The target is a chemotaxis signal transduction protein from Paramagnetospirillum, or possibly one domain of it.

Target sequence: MKAEASLPVVTFRAAGVRFALPARQVVAMRPLGDAPSAAAAVEDLLGLPREAPPACLLHLRIRDTEMTVQVSGEVAMRQLPATSIHPLPPLVAACSRLKGLSAVALDEAGMIILIEPARL

The starting design is a 71-residue minibinder with three helices: QKESEEEEEKRKEAKEALKPFVKFIVGDSVSEDELKAMAEELFEELKKKVSLDKLLDALQKAIKSMKEALQ

This is the structural model for those sequences.
Amino acid sequence: MKAEASLPVVTFRAAGVRFALPARQVVAMRPLGDAPSAAAAVEDLLGLPREAPPACLLHLRIRDTEMTVQVSGEVAMRQLPATSIHPLPPLVAACSRLKGLSAVALDEAGMIILIEPARL
Amino acid sequence: QKESEEEEEKRKEAKEALKPFVKFIVGDSVSEDELKAMAEELFEELKKKVSLDKLLDALQKAIKSMKEALQ
Repeated sequence: MKAEASLPVVTFRAAGVRFALPARQVVAMRPLGDAPSAAAAVEDLLGLPREAPPACLLHLRIRDTEMTVQVSGEVAMRQLPATSIHPLPPLVAACSRLKGLSAVALDEAGMIILIEPARL
Repeated sequence: QKESEEEEEKRKEAKEALKPFVKFIVGDSVSEDELKAMAEELFEELKKKVSLDKLLDALQKAIKSMKEALQ
């Protein structure tokens, strides 16, 4: 039996756009609750406006370190088929203002931007 | 002939819809000519694996979501 190639990801939204992180690099996901957190908002790391209050903390493993980021709601686990993932063409890649942008994907709900946490 | 005209209209629509998505990625510091070229480049990459109808549907959803976030 052959396994279909897919990428497990954690998705979230920022500035009205869906993003995905490789699930292998998400060590934990925790609700934020009412208490403030010192962790950076993912929007600040991506250079995007903050349009919704944060609702969740993601604990990311980046090489030999960990980083915690705050994300808004709509956090979900997904499997992205490899066939749904597209490389960035050279001009777009060269001009991207989004740190860590590695690819784009499509699913039934629209477009997804893939982020490599090591490049944040 | 009619089918060719419909496909060409959909290709134009997809490239136009890609411009706001690309602008989200690259920001406001690019010229309109550069934005158009980037949208065409991304269109050609996506078209390799995605039917034109599916691409249009995904783009329309993404743009709607981006517009709602501005409210």

The target's site is largely hydrophobic. Binder helix 1 meets a patch that includes target V17, F19 and I113, helix 2 follows the stretch from H86 to C95, and helix 3 lies against L106 through M111. All structures and outcomes here are computed, with no laboratory measurement behind them. Each design changes the parent sequence, the best one so far, and is compared with it.

## Design 1

Problem: Assess whether F to M at position 21, F to L at 24 and K to L at 49 are likely to gain or lose affinity.

Solution: A large loss is predicted, so the parent stays. In helix 1, M21 keeps target M111 but loses V104 and I113, while L24 gives up target A15, F19, L98 and I113. In helix 2, L49 adds target L106. The broad aromatic rings probably fill this patch better than their replacements.

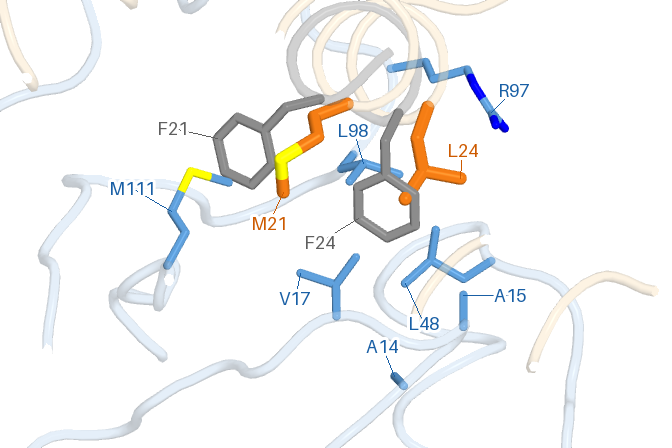
F to L at 24 and F to M at 21 near target V17, L48 and M111, with old side chains gray, new ones orange and target residues blue. Each close-up shows one of several predicted models, with close polar atoms joined by dashes; the discussion ignores those that don't recur across predictions.

## Design 2

Problem: With G to K at position 27, K to R at 49 and S to K at 65, does the binder hold on any differently?

Solution: Yes, its modelled hold weakens, and the parent stays. Loop residue K27 gains a backbone hydrogen bond with target C95, and R49 bonds to the backbone of target T83 and I85. In helix 3, however, K65 loses serine's hydrogen bonds to target R13 and G16. A long, positive side chain may fit poorly beside that arginine.

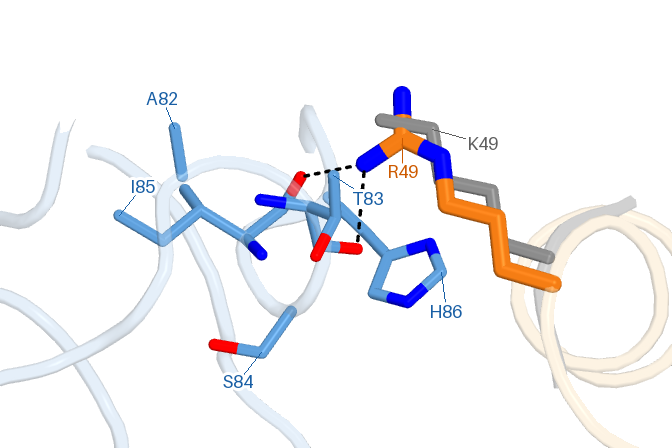
K to R at 49 beside target T83, I85 and H86.

## Design 3

Problem: What's the verdict on V to Y at position 26, M to Q at 66 and A to F at 69?

Solution: Very unfavourable for predicted binding, so none is kept. In the parent, V26 ends helix 1 against target C95, while in helix 3 M66 touches target V17 and A69 grazes A15. The variant cannot be placed reliably, so crowding by the new rings is only a guess.

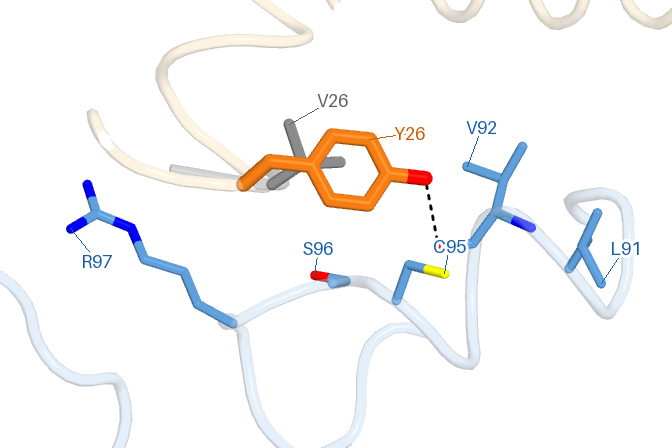
V to Y at 26 near target V92, C95 and S96.

## Design 4

Problem: Is affinity likely to rise or fall with L to S at position 55 and A to R at 62?

Solution: It likely falls, and the parent stays. Both sit in helix 3. S55 loses a faint contact with target L106, and R62 reaches target L106 and D107 instead of M111. Binder L59 also leaves M111, suggesting that arginine is too bulky here, though serine may weaken the binder's core too.

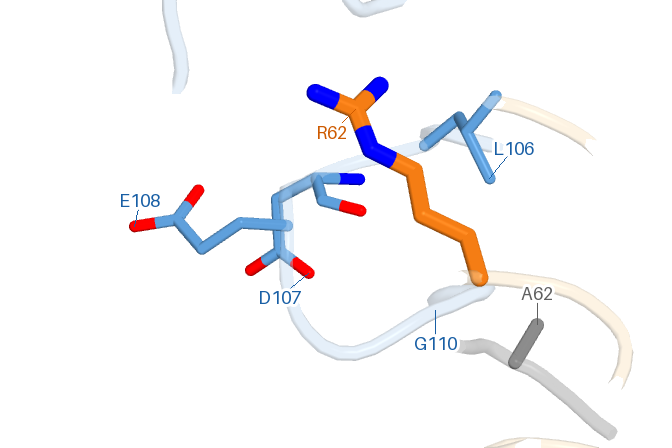
A to R at 62 near target L106 and D107, with the old binder laid onto the new pose.

## Design 5

Problem: If we swap in E to A at position 5, V to A at 50 and L to A at 70, does the hold change?

Solution: Not really; predicted binding is similar, and the parent stays. Position 5 in helix 1 makes no lasting target contact, and L70 in helix 3 only brushed target E51. Loop residue A50 draws back from target L106, while binder E45 gains hydrogen bonds to H86. The trimmed contacts appear dispensable or compensated.

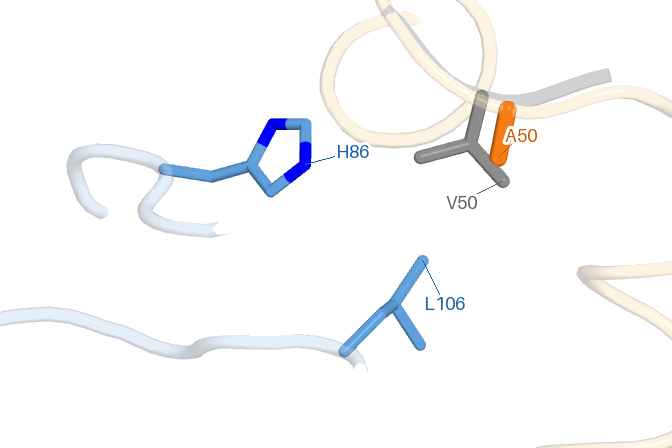
V to A at 50 beside target H86 and L106.

## Design 6

Problem: How should we judge F to L at position 21, V to I at 26 and A to V at 58?

Solution: Unfavourable, with weaker predicted binding, so the parent stays. L21 loses target V104 and I113, as methionine did, while I26 still touches C95. In helix 3, V58 and its neighbours L59 and A62 all lose target M111. The branched valine may push the helix away, but the missing ring could matter as much.

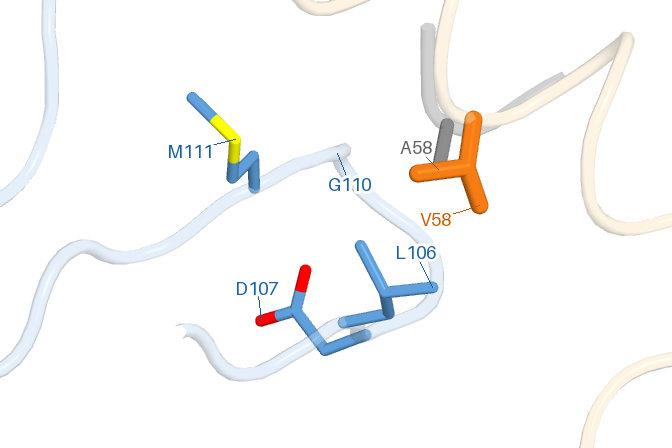
A to V at 58 near target L106, G110 and M111.

## Design 7

Problem: Assess the likely effect on affinity of V to M at position 26, K to L at 49 and M to H at 66.

Solution: A steep drop is predicted, and all are discarded. The parent's residues touch target C95, H86 and V17, respectively. No dependable bound structure emerges, so contacts cannot explain the drop.

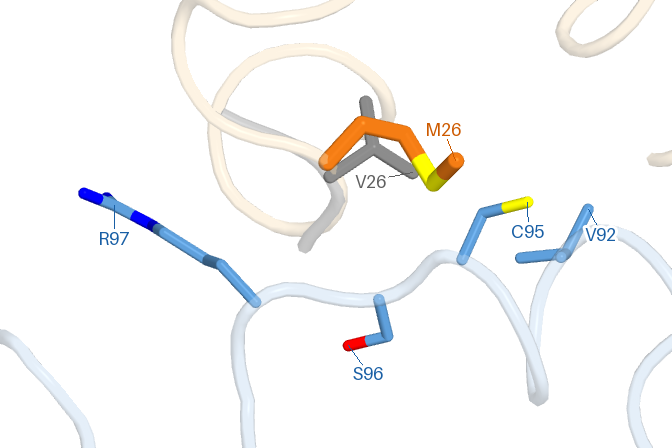
V to M at 26 near target C95, S96 and R97.

## Design 8

Problem: Does the binder grip differently with F to R at position 24, E to A at 41 and L to I at 42?

Solution: Yes, its computed grip is far weaker, and the parent stays. R24 forms a salt bridge with target E51 and bonds to the A15 backbone, but abandons F19, L48, L98 and I113. In helix 2, A41 loses hydrogen bonds to the backbone of target L91 and V92, while I42 adds contact with V92. The salt bridge seems a poor trade for a buried ring.

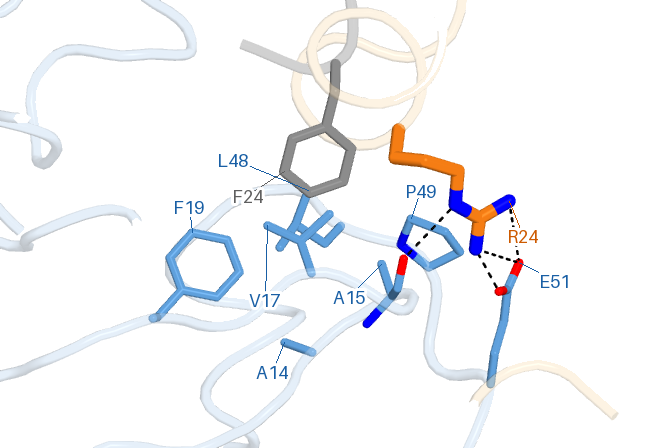
F to R at 24 near target A15, V17, F19 and E51.

## Design 9

Problem: What's the verdict on E to Y at position 3 and K to R at 49?

Solution: Favourable: predicted binding improves, and this becomes the parent. Position 3, near the N terminus, has no settled target contact before or after. R49 keeps lysine's contact with target H86 and adds a hydrogen bond to the I85 backbone. Arginine's guanidinium suits exposed carbonyls, but it also appeared in design 2, and neither change is tested alone.

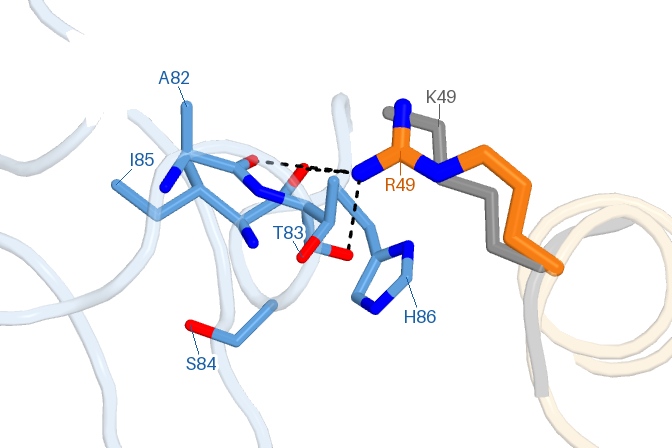
K to R at 49 beside target I85 and H86.

## Design 10

Problem: Are P to K at position 20, A to I at 37 and A to S at 62 likely to gain or lose affinity?

Solution: They likely gain affinity, and all carry forward into the new parent. S62 stays against target M111 and adds a hydrogen bond to its backbone, offering a polar group with little bulk. Positions 20 and 37 make no consistent target contact, though removing proline may steady helix 1. Binder V30 gains target C95, while F21 loses V104 and F24 loses L98. The credit cannot be divided.

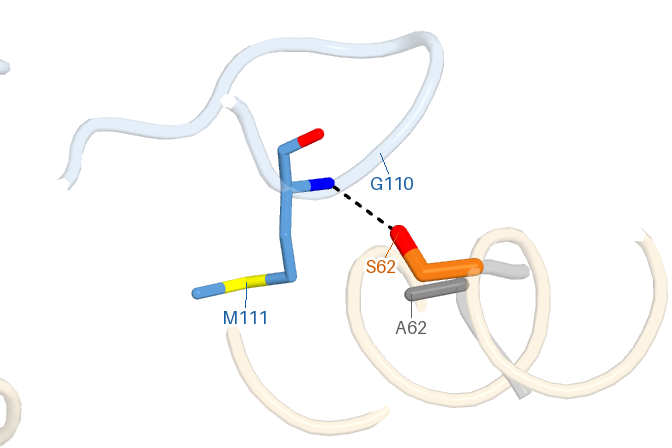
A to S at 62 beside target G110 and M111.

## Design 11

Problem: If we introduce I to G at position 25, G to D at 27 and E to F at 41, does the hold change?

Solution: Yes, the predicted hold is much weaker, so the parent stays. There, I25 nestles against target S96 and L98 and shares a backbone hydrogen bond with R97, G27 skims R97, and E41 touches P89. The variant's placement is uncertain. Glycine may loosen the end of helix 1, but no contacts confirm this.

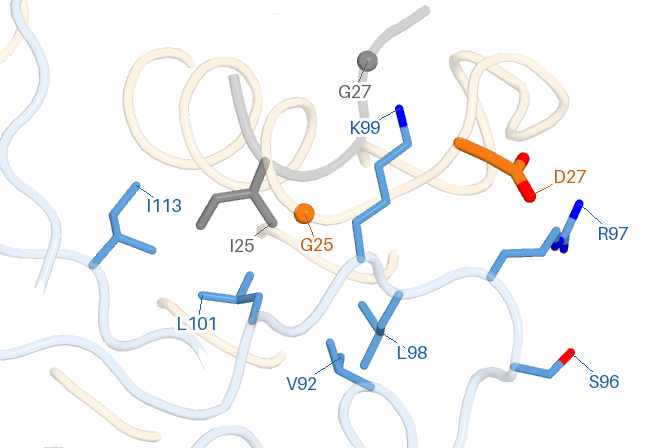
I to G at 25 and G to D at 27 near target S96, R97 and L98.

## Design 12

Problem: What do we make of F to M at position 21, E to L at 45 and M to Q at 66?

Solution: Unfavourable, with weaker modelled binding; the parent stays. M21 loses target I113, while L45 in helix 2 keeps P87 and adds P89. Q66 still meets target V17, but brings a polar amide to a nonpolar surface. Helix 3 also sheds contacts with target M111 and A15, so the cost may be shared.

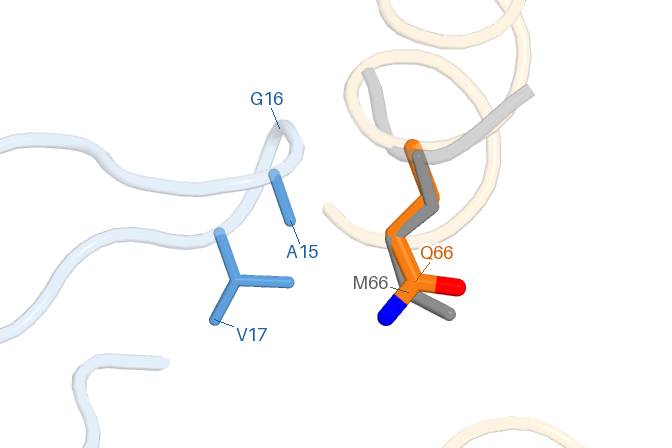
M to Q at 66 near target A15, G16 and V17.

## Design 13

Problem: Assess whether E to L at position 34, R to K at 49 and V to A at 50 are likely to shift affinity.

Solution: Affinity probably holds, and the parent stays. L34 in helix 2 newly reaches target L91. K49 loses the bond to target I85 but touches T83 and H86, and A50 again retreats from L106 as binder E45 bonds to H86. Arginine therefore seems replaceable in this setting.

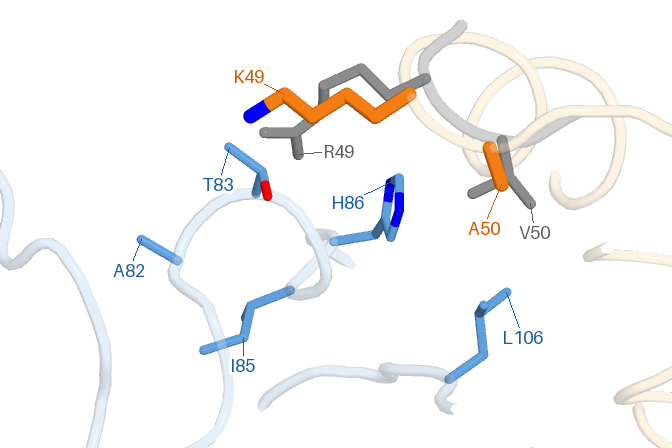
R to K at 49 and V to A at 50 near target T83, H86 and L106.

## Design 14

Problem: With M to L at position 38 and L to Q at 46, does the binder hold on any differently?

Solution: Yes, it is predicted to lose some hold, and the parent stays. Both helix 2 residues keep their partners: target L91, V92 and C95 for position 38, and H86 for position 46. The contacts do not explain the loss, though glutamine is less suited than leucine to burial.

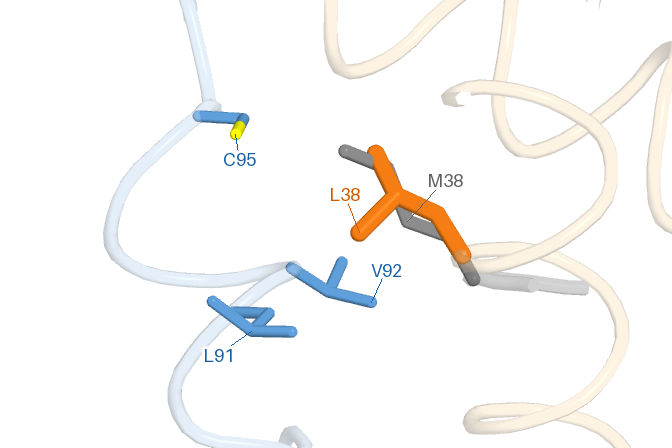
M to L at 38 against target L91, V92 and C95.

## Design 15

Problem: What's the verdict on K to N at position 2 and V to H at 30?

Solution: Neutral; predicted binding is about the same, so the parent stays. Position 2 remains clear of the target, and H30 touches target C95 as valine did. This loop position seems to have room for a polar ring.

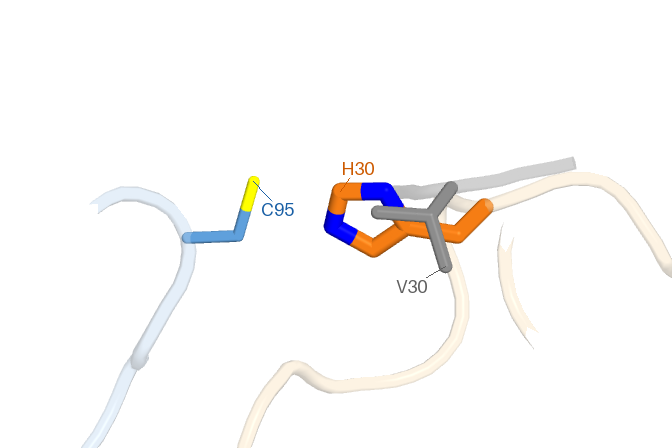
V to H at 30 beside target C95.

## Design 16

Problem: Is affinity likely to rise or fall with A to L at position 17 and M to L at 38?

Solution: Likely neither, and the parent stays. Binder position 17 in helix 1 does not engage the target in either form, and L38 again covers target L91, V92 and C95. Leucine appears tolerated here, which points to glutamine at 46 as the likelier cost in design 14.

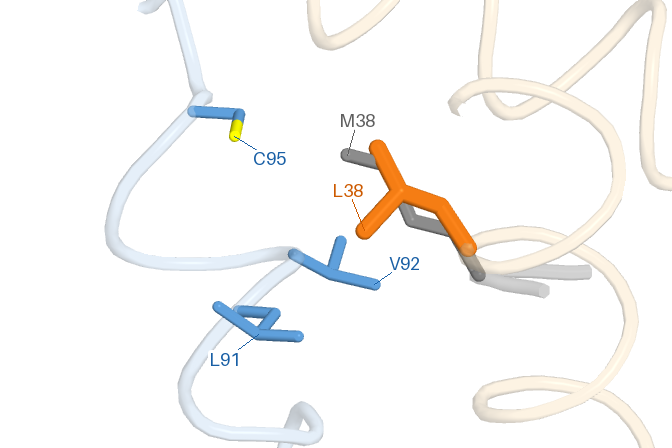
M to L at 38 against target L91, V92 and C95.

## What the target wants

The best sequence is design 10, which carries Y3, K20, I37, R49 and S62. It has a confidently modelled interface and is predicted to bind better than the start: QKYSEEEEEKRKEAKEALKKFVKFIVGDSVSEDELKIMAEELFEELKKRVSLDKLLDALQKSIKSMKEALQ

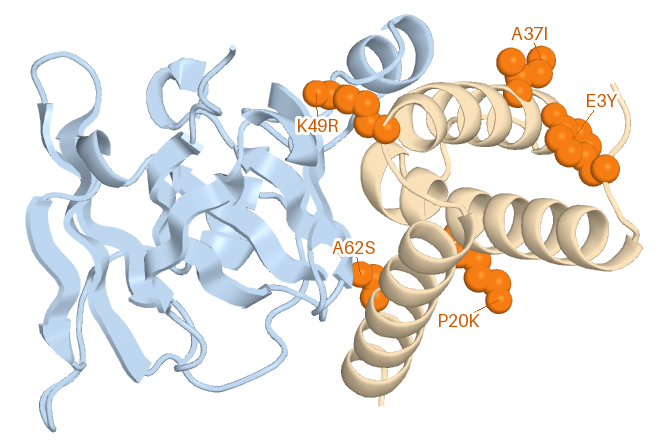
The whole final complex, with the target pale blue, the binder pale orange and side chains that differ from the start as orange spheres.

Because changes came in groups, each preference is an inference. The predictions favor a hydrophobic anchor on binder helix 1: F21 against target M111 and I113, F24 in the patch around V17 and F19, and I25 and V26 beside C95 to L98. Helix 2 suits methionine or leucine at 38, leucine at 46, and arginine or lysine at 49 beside target H86. Helix 3 suits small residues, with A58 near target G110 and S62 and S65 bonding to the target backbone, followed by nonpolar M66 against V17. Binder positions 30 and 50 look more forgiving.

The predictions argue against replacing either phenylalanine, stripping the side chain from 25, enlarging 26 or 58, placing long charged residues at 62 or 65, and making 46 or 66 polar.